This site on a GNAT family N-acetyltransferase from Paeniclostridium sordellii posed a problem of mixed chemistry. Nonpolar side chains on a helix lay close to loops rich in aspartate and asparagine, so a binder had to cover greasy surface while finding partners for the polar groups around it. All structures and effects on binding described here came from prediction, and none was measured in the lab.

Target sequence: MIGDAFGFTEFIKDKKLLDIVLSGYLQDCILDSSFSKVAQMDDKVISFILGNAKKDKNRISNYDNPLNFNNNEIDLMISNEENTSQGCIQLFVVSRESIGLGVGKNLIKHLFDYMKSMDVKSLYLFTHPRCNYGFYDSQNFNRIDEKEVYFDSIGASLNIFLYRYNF

Starting design, a minibinder of 79 residues: SLYRIIPFKMRRLPGLRIITFILQADDPDDDIEEIYDLDDVLEKAYEYLGDKADNIGDIKTRIKIDGYIAEVTFFIYLN

Folding the sequences together gives this model.
């Protein structure tokens, strides 16, 4: 579900370890989010979005996950961006079954309405070349940075895109 | 070394650091419970704490074992 978001499946070959890492990452994203919305078809979750607005309290977290564990470059990118952005997309997953149904746009719309209600002027997200980053380009997000970043937890470098959306 | 210590995640809360490692035996036929050394894992956690490692008040530990993989979480309370 979220394994392709950060290239976990390319670097973690052991399926048992991969399941643990993905589950832990998802739990952290949920804990750090102030907004969630799911889309269902036939009683199955087919897509969801998680976001955070700084004004919507009590997501106090300076957490590191396996991709960001002691990573100064990611911390710097976030710190710089938080001078401009008051919100973020933590995780956005659209299943193959959802493609072509407009679900992704609908989830973004709900998140945007929420962010506006929290006085967010702009929001950010991280993604990478193996994700459908073209969706963000099509929705008037701007890619404002990209870096190849070494992640100690996986022993490899990943190319990371930073996007911003201005309301 | 018969296993590796993989840094997994860390949460920073006021007065508390929660650090989780995954231990993975090099041989999936090995029981990680019989080969790991908790002191080695804890020393790894101290490396990630930096200067705060000098101000530890209490540590609570949670360990989940599943064959060749273990999940070790330290709850490190700072003075």
């Amino acid at each position: 579900m979220i394994g392709d978001a950060f290239g976990f499946t390319e670097f973690i070959k052991d399926k048992k370890l991969l399941d643990i890492v993905l589950s832990g990452y998802l739990q952290d994203c949920i804990l750090d989010s102030s907004f969630s919305k799911v889309a269902q078809m036939d009683d199955k979750v087919i897509s969801f979005i998680l976001g955070n607005a700084k004004k919507d309290k009590n997501r106090i977290s300076n957490y590191d996950n396996p991709l960001n564990f002691n990573n100064n470059e990611i911390d710097l990118m976030i710190s710089n961006e938080e001078n401009t952005s008051q919100g973020c997309i933590q995780l956005f997953v659209v299943s193959r079954e959802s493609i072509g149904l407009g679900v992704g746009k609908n989830l973004i719309k709900h998140l945007f309405d929420y962010m506006k209600s929290m006085d967010v002027k702009s929001l950010y997200l991280f993604t990478h070349p193996r994700c459908n980053y073209g969706f963000y380009d099509s929705q008037n997000f701007n890619r404002i940075d990209e870096k190849e970043v070494y992640f100690d937890s996986i022993g490899a470098s990943l190319n990371i895109f930073l996007y911003r959306y201005n309301f | 070394s018969l296993y590796r210590i993989i840094p997994f995640k860390m949460r920073r809360l006021p007065g508390l650091r929660i650090i989780t490692f995954i231990l993975q035996a090099d041989d999936p036929d090995d029981d990680i419970e019989e080969i790991y050394d908790l002191d080695d894992v804890l020393e790894k956690a101290y490396e990630y704490l930096g200067d705060k490692a000098d101000n530890i008040g209490d540590i609570k530990t949670r360990i989940k074992i599943d064959g060749y993989i273990a999940e070790v979480t330290f709850f490190i309370y700072l003075n």

The binder's first strand ran across the site, from the target's helical L17, I20 and V21 to its N62–F69 loop. Side chains from other strands, a loop and a helix flanked it. Each mutant was built on the template, meaning the best design up to that point, and compared with it.

## Mutant 1: R4F, K9Y, M10L

With R4F, K9Y and M10L, the design ranked far lower, and the model could not place it reliably. All three lay in the first strand. Binder R4 had only grazed target L17, K9 had formed a salt bridge with target D28, and M10 had lain against target F69 while pairing its backbone with target D64. Lost charge or the branched leucine's fit could have been responsible.

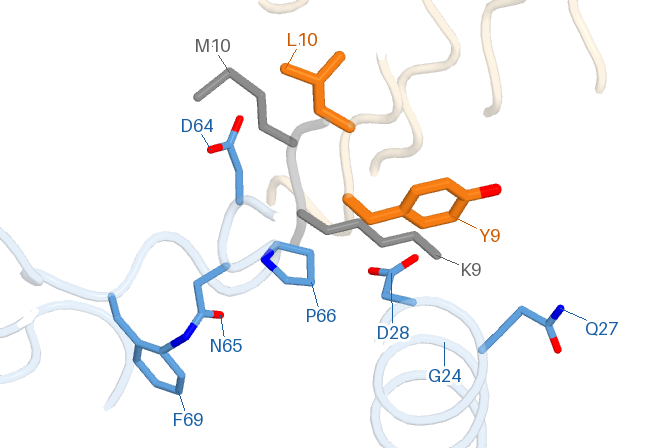
K9Y and M10L near target D28, D64 and F69, with old side chains in gray, new ones in orange and target residues in blue. Throughout, dashed lines are the polar contacts of just the one model drawn; the text follows the consensus of the predictions, so the two can differ.

## Mutant 2: P7L, R11I, R12G

Predicted affinity fell steeply with P7L, R11I and R12G, leaving no dependable binding mode. Binder P7 had rested on target F69 and S153, while R11 and R12 had formed salt bridges with target D32 and D64, respectively. The first strand lost positive charge and probably became more flexible, but these effects could not be separated.

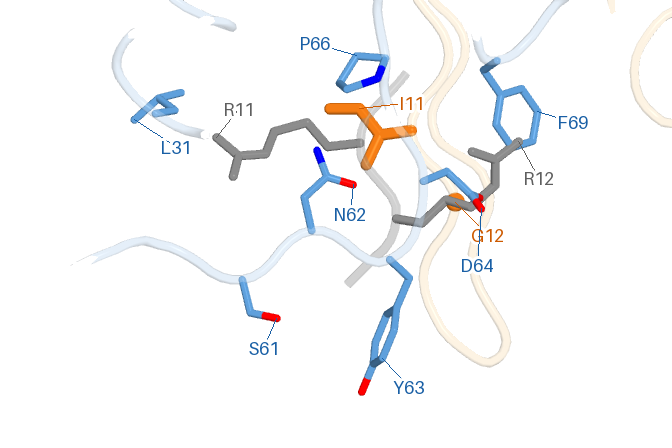
R11I and R12G beside target N62, Y63 and D64.

## Mutant 3: R12Q, Y48L

The pair R12Q and Y48L ranked much worse, with an uncertain position on the target. Glutamine could not replace the charge that binder R12 had offered target D64. In the binder's first helix, leucine lacked both the ring that Y48 had laid against target F69 and N70 and the hydroxyl that had bonded to target D152. Either loss might have sufficed.

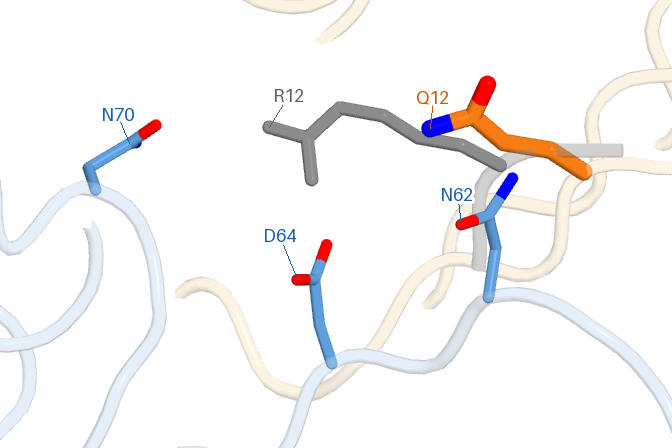
R12Q near target N62, D64 and N70.

## Mutant 4: I69A

I69A alone gave a far lower predicted affinity and no trustworthy complex. From the fourth strand, binder I69 had covered target K16, L17 and I20. Alanine's methyl group was probably too short to reach this largely nonpolar patch, although it may also have weakened the binder's own fold.

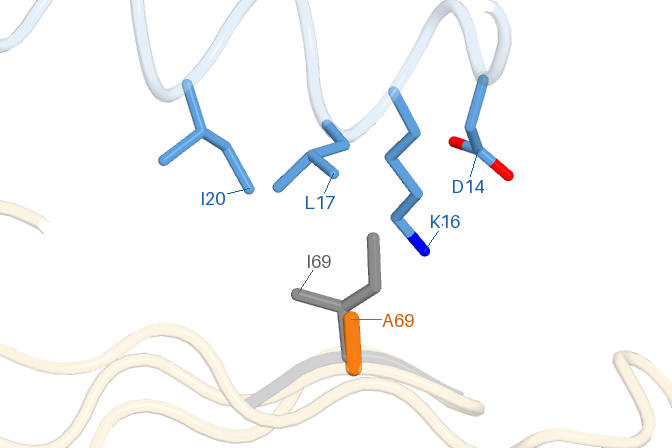
I69A, overlaid on the earlier design's pose, with target K16, L17 and I20.

## Mutant 5: P7E, K9I, I69L

Combining P7E, K9I and I69L made the design rank far worse, and its placement became unreliable. Glutamate brought charge to a binder position that had touched target F69, and isoleucine could not keep the salt bridge to target D28. Leucine preserved the size of binder I69 but altered its branching. No single mutation could be blamed.

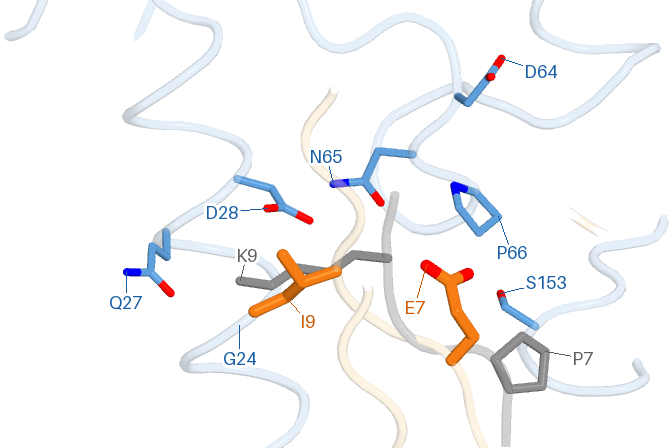
K9I and P7E with target D28, P66 and S153.

## Mutant 6: F8Y

F8Y ranked higher and became the template. Binder F8, in the first strand, had sat among target I20, V21, G24 and P66. Tyrosine kept these contacts apart from V21 and added hydrogen bonding to the backbone of target I20 and G24. The gain plausibly came from keeping the ring while giving its tip a polar partner.

Elsewhere, binder K9 gained a hydrogen bond to target Q27, binder Q24 lost its bond to target D14, and binder D66 no longer nestled against target K16.

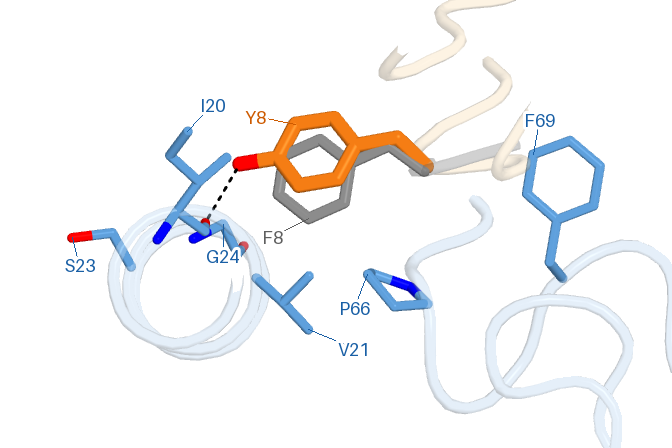
F8Y among target I20, V21, G24 and P66.

## Mutant 7: Y8L, Y68W

Y8L with Y68W ranked far below the new template, and no convincing complex emerged. Leucine removed the ring and hydroxyl that binder Y8 had presented to the target helix. Tryptophan enlarged a binder loop residue that had leaned on target D14 and K16, and removed the hydroxyl available to D14. Either could have spoiled the fit.

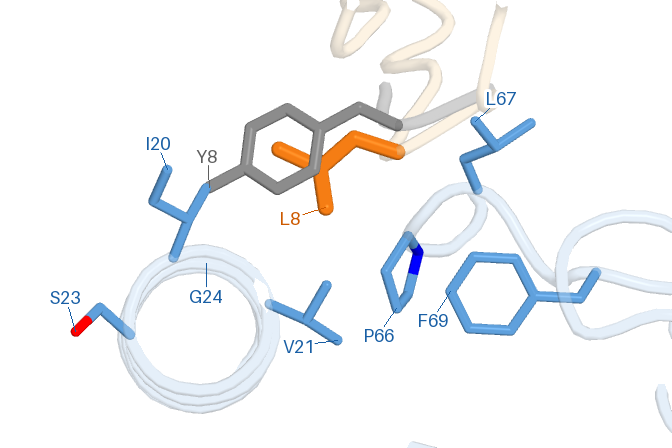
Y8L near target I20, G24 and P66.

## Mutant 8: Y48R, Y68H

Predicted affinity was much lower with Y48R and Y68H. Binder H68 retained the tyrosine's contacts with target D14 and K16, including the hydrogen bond. Binder R48, however, only brushed target N70 and gave up F69 and D152, and binder P7 lost its hold on target F69 and S153. Contacts regained by binder Q24 and D66 did not compensate. This pattern pointed toward position 48, though neither mutation was tested alone.

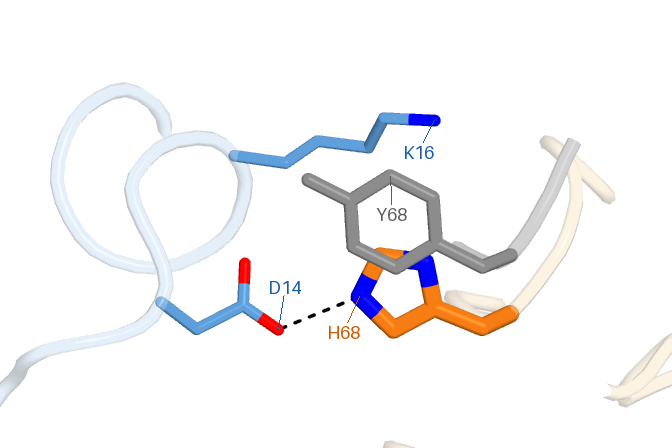
Y68H beside target D14 and K16.

## Mutant 9: D29N

D29N left predicted affinity essentially unchanged and was not kept. Neither aspartate nor asparagine at this binder loop position made lasting contact with the target, which probably explained why removing the charge mattered so little.

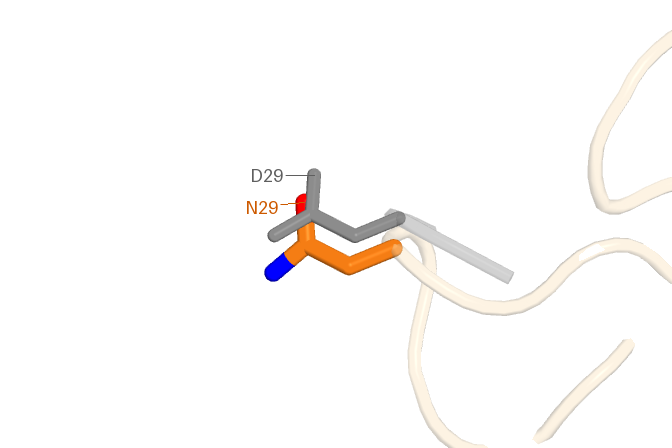
D29N, with no target residue close enough to be drawn.

## Mutant 10: M10L, R11N, I69H

The mutant carrying M10L, R11N and I69H ranked far lower and could not be positioned with confidence. In the template, binder M10 had touched target D64 and F69, and R11 had lain along target Y63. Histidine put a polar ring where binder I69 had met target K16 and I20. That mismatch was a plausible cause, but so was M10L, which had also been part of mutant 1.

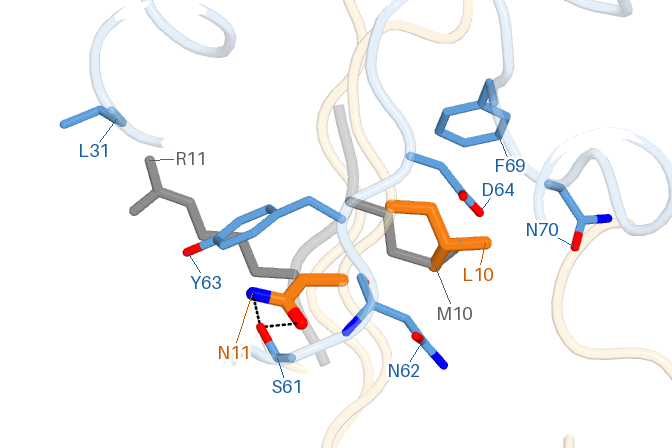
M10L and R11N near target Y63, D64 and F69.

## Mutant 11: I22W, Y68K

I22W and Y68K together sent predicted affinity sharply down, with no settled binding mode. Binder I22, in the second strand, had fitted against target L17 and I20, where tryptophan may have been too bulky. Lysine at binder position 68 might have paired with target D14, but it removed a ring and brought positive charge near target K16.

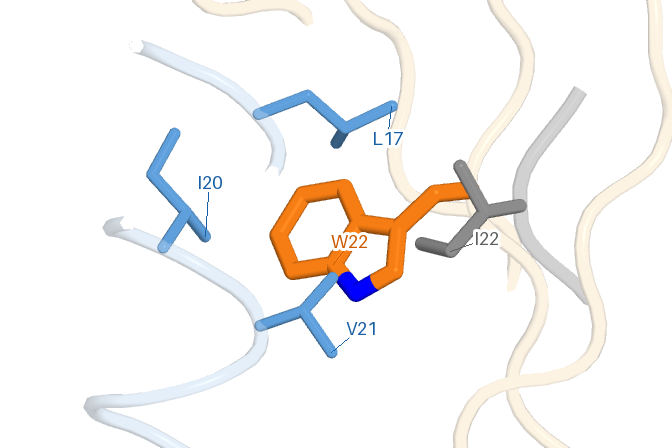
I22W facing target L17, I20 and V21.

## Mutant 12: K9S, Q24L

K9S with Q24L ranked better, and both were carried into the template. Binder K9 had reached target G24, Q27 and D28, whereas the short serine touched target Y63 instead. The salt bridge to D28 was therefore dispensable in this setting. In the second strand, binder Q24 had only skimmed target D14 and L17, while leucine settled against D14.

Binder Y8 also lost contact with target G24, and binder M10 lost its packing against target D64. Closer fit at position 24 may have outweighed these losses, but neither mutation could be credited separately.

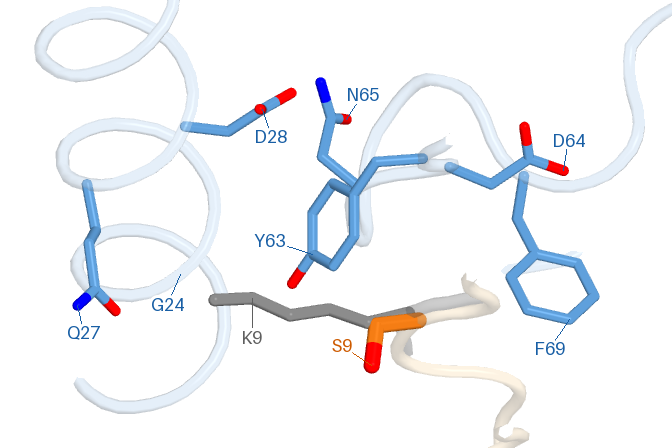
K9S with target Q27, D28 and Y63.

## Mutant 13: R11T

R11T ranked about level with the template and was not adopted here. Binder R11 had hydrogen-bonded to target N62 and rested on Y63, and threonine made only glancing contact with either. The arginine's contacts apparently added little, or threonine's preference for strands offset their loss.

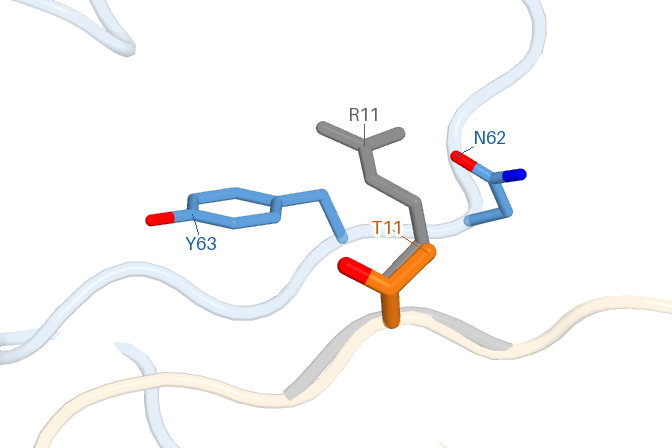
R11T next to target N62 and Y63.

## Mutant 14: R12Q, D66E, I69F

Predicted affinity dropped heavily with R12Q, D66E and I69F, and the modelled placement was doubtful. Binder R12 had joined backbone hydrogen bonding with target N62 to its salt bridge with D64. Glutamate lengthened the third-strand binder residue that had paired with target K16, while phenylalanine might have crowded target K16 and I20. Their shares of the damage remained unknown.

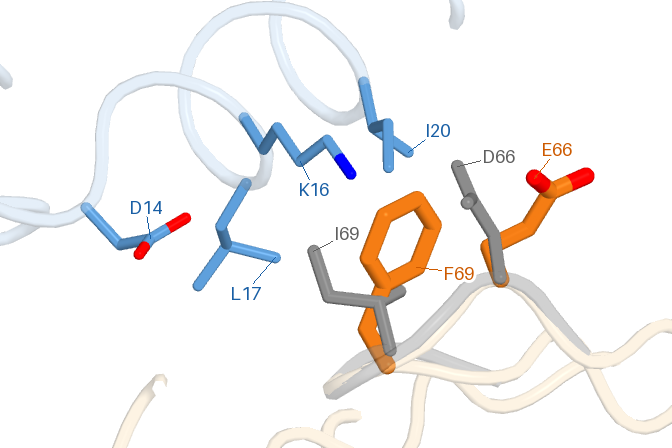
I69F and D66E, overlaid on the earlier design's pose, near target K16 and I20.

## Mutant 15: Y8D

Y8D ranked much lower, leaving the model unsure where the binder sat. Binder Y8 had covered target I20 and P66 and hydrogen-bonded to the I20 backbone. Aspartate put a short, charged group in these nonpolar surroundings, suggesting that polarity was useful here only when carried on a substantial nonpolar body.

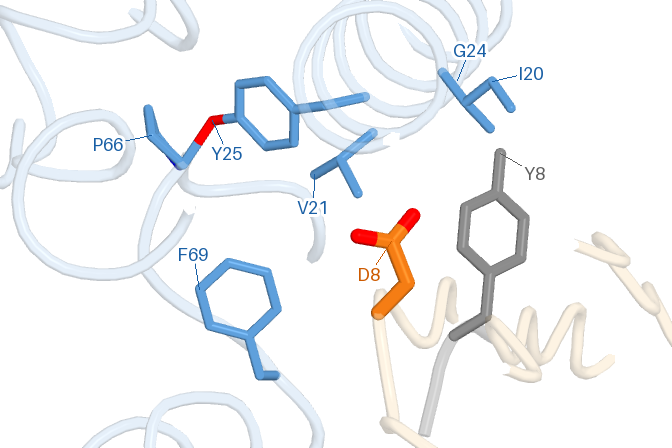
Y8D among target I20, G24 and P66.

## Mutant 16: I6V, R11T, D40E

Predicted affinity rose with I6V, R11T and D40E, and this mutant became the template. In the first strand, the smaller binder V6 kept isoleucine's contacts with target L17 and S153, and T11 again only grazed target N62 and Y63. Binder position 40, in the first helix, had no stable target contact before or after.

Binder Y8 regained contact with target G24 but lost its hydrogen bond to I20, and binder D66 lost its salt bridge to target K16. The contacts did not clearly explain the gain. R11T alone had been neutral, which suggested a role for the other mutations or the combination.

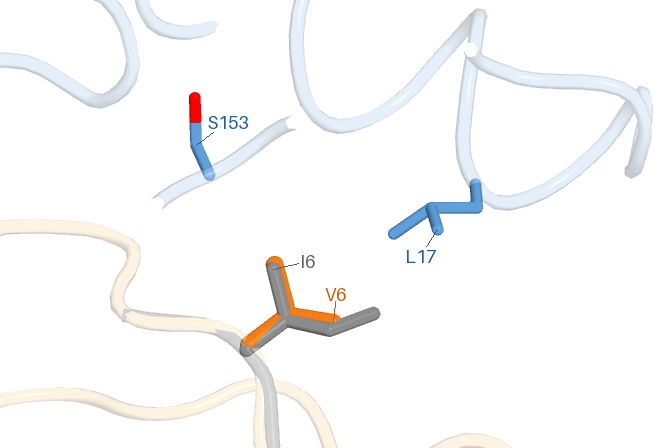
I6V with target L17 and S153.

## Mutant 17: R12Q

On its own, R12Q ranked far worse. Binder R12 had held target N62 through backbone hydrogen bonds and D64 through a salt bridge, while glutamine kept no persistent contact. Bonds returned between binder P7 and target S153, binder Y8 and target I20, and binder D66 and target K16, without rescuing the design. The arginine's charge and reach seemed to anchor this end of the strand, consistent with the poor showing of every mutant that replaced it.

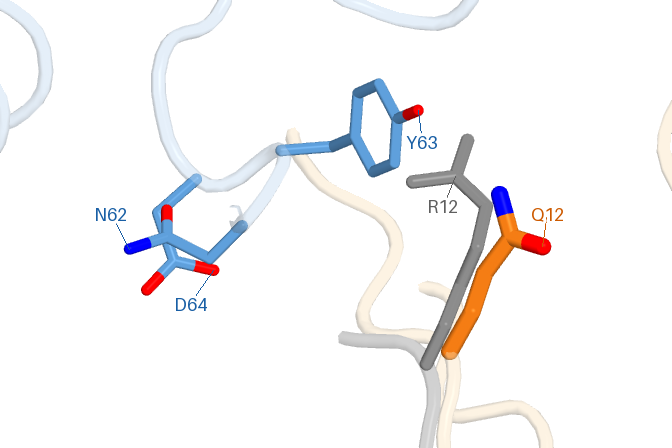
R12Q beside target N62, Y63 and D64.

## The resulting design

Mutant 16 was the best overall. It ranked far higher than the starting design, had a confidently predicted interface, and carried I6V, F8Y, K9S, R11T, Q24L and D40E.

Its sequence was: SLYRIVPYSMTRLPGLRIITFILLADDPDDDIEEIYDLDEVLEKAYEYLGDKADNIGDIKTRIKIDGYIAEVTFFIYLN

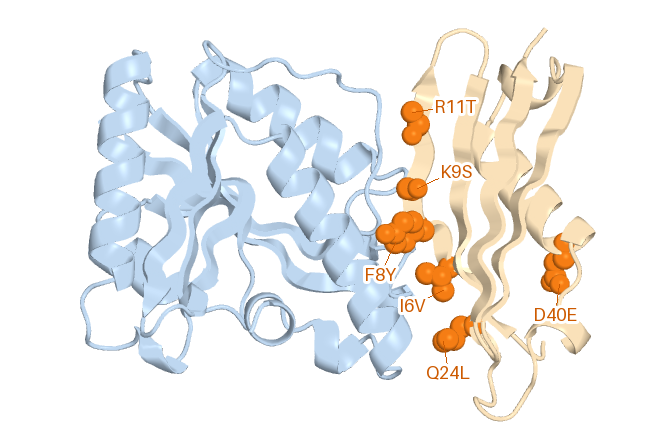
The whole final complex, with the target in pale blue, the binder in pale orange and side chains that differ from the start as orange spheres.

## What the predictions favored

The predictions favored a binder strand that paired its backbone with target N62 and D64, flanked by nonpolar side chains covering the target helix. Single mutations gave the clearest guidance: arginine at binder position 12 for target D64, tyrosine at 8 for target I20, G24 and P66, and isoleucine at 69 for target K16 and I20. Glutamine, aspartate and alanine, respectively, were changes to avoid.

On weaker evidence from combined mutations, the predictions favored keeping binder P7, M10 and Y48 around target F69, with Y48 also bonding to target D152. The same held for binder I22 against target L17 and I20, and for a hydrogen-bonding ring at binder position 68 beside target D14. Binder V6 and L24 supplied compact nonpolar contacts near target L17, and positions 9 and 11 accepted small polar residues. Overall, the models favored preserving the salt bridge to target D64 and avoiding charge or large changes in size at the nonpolar contacts.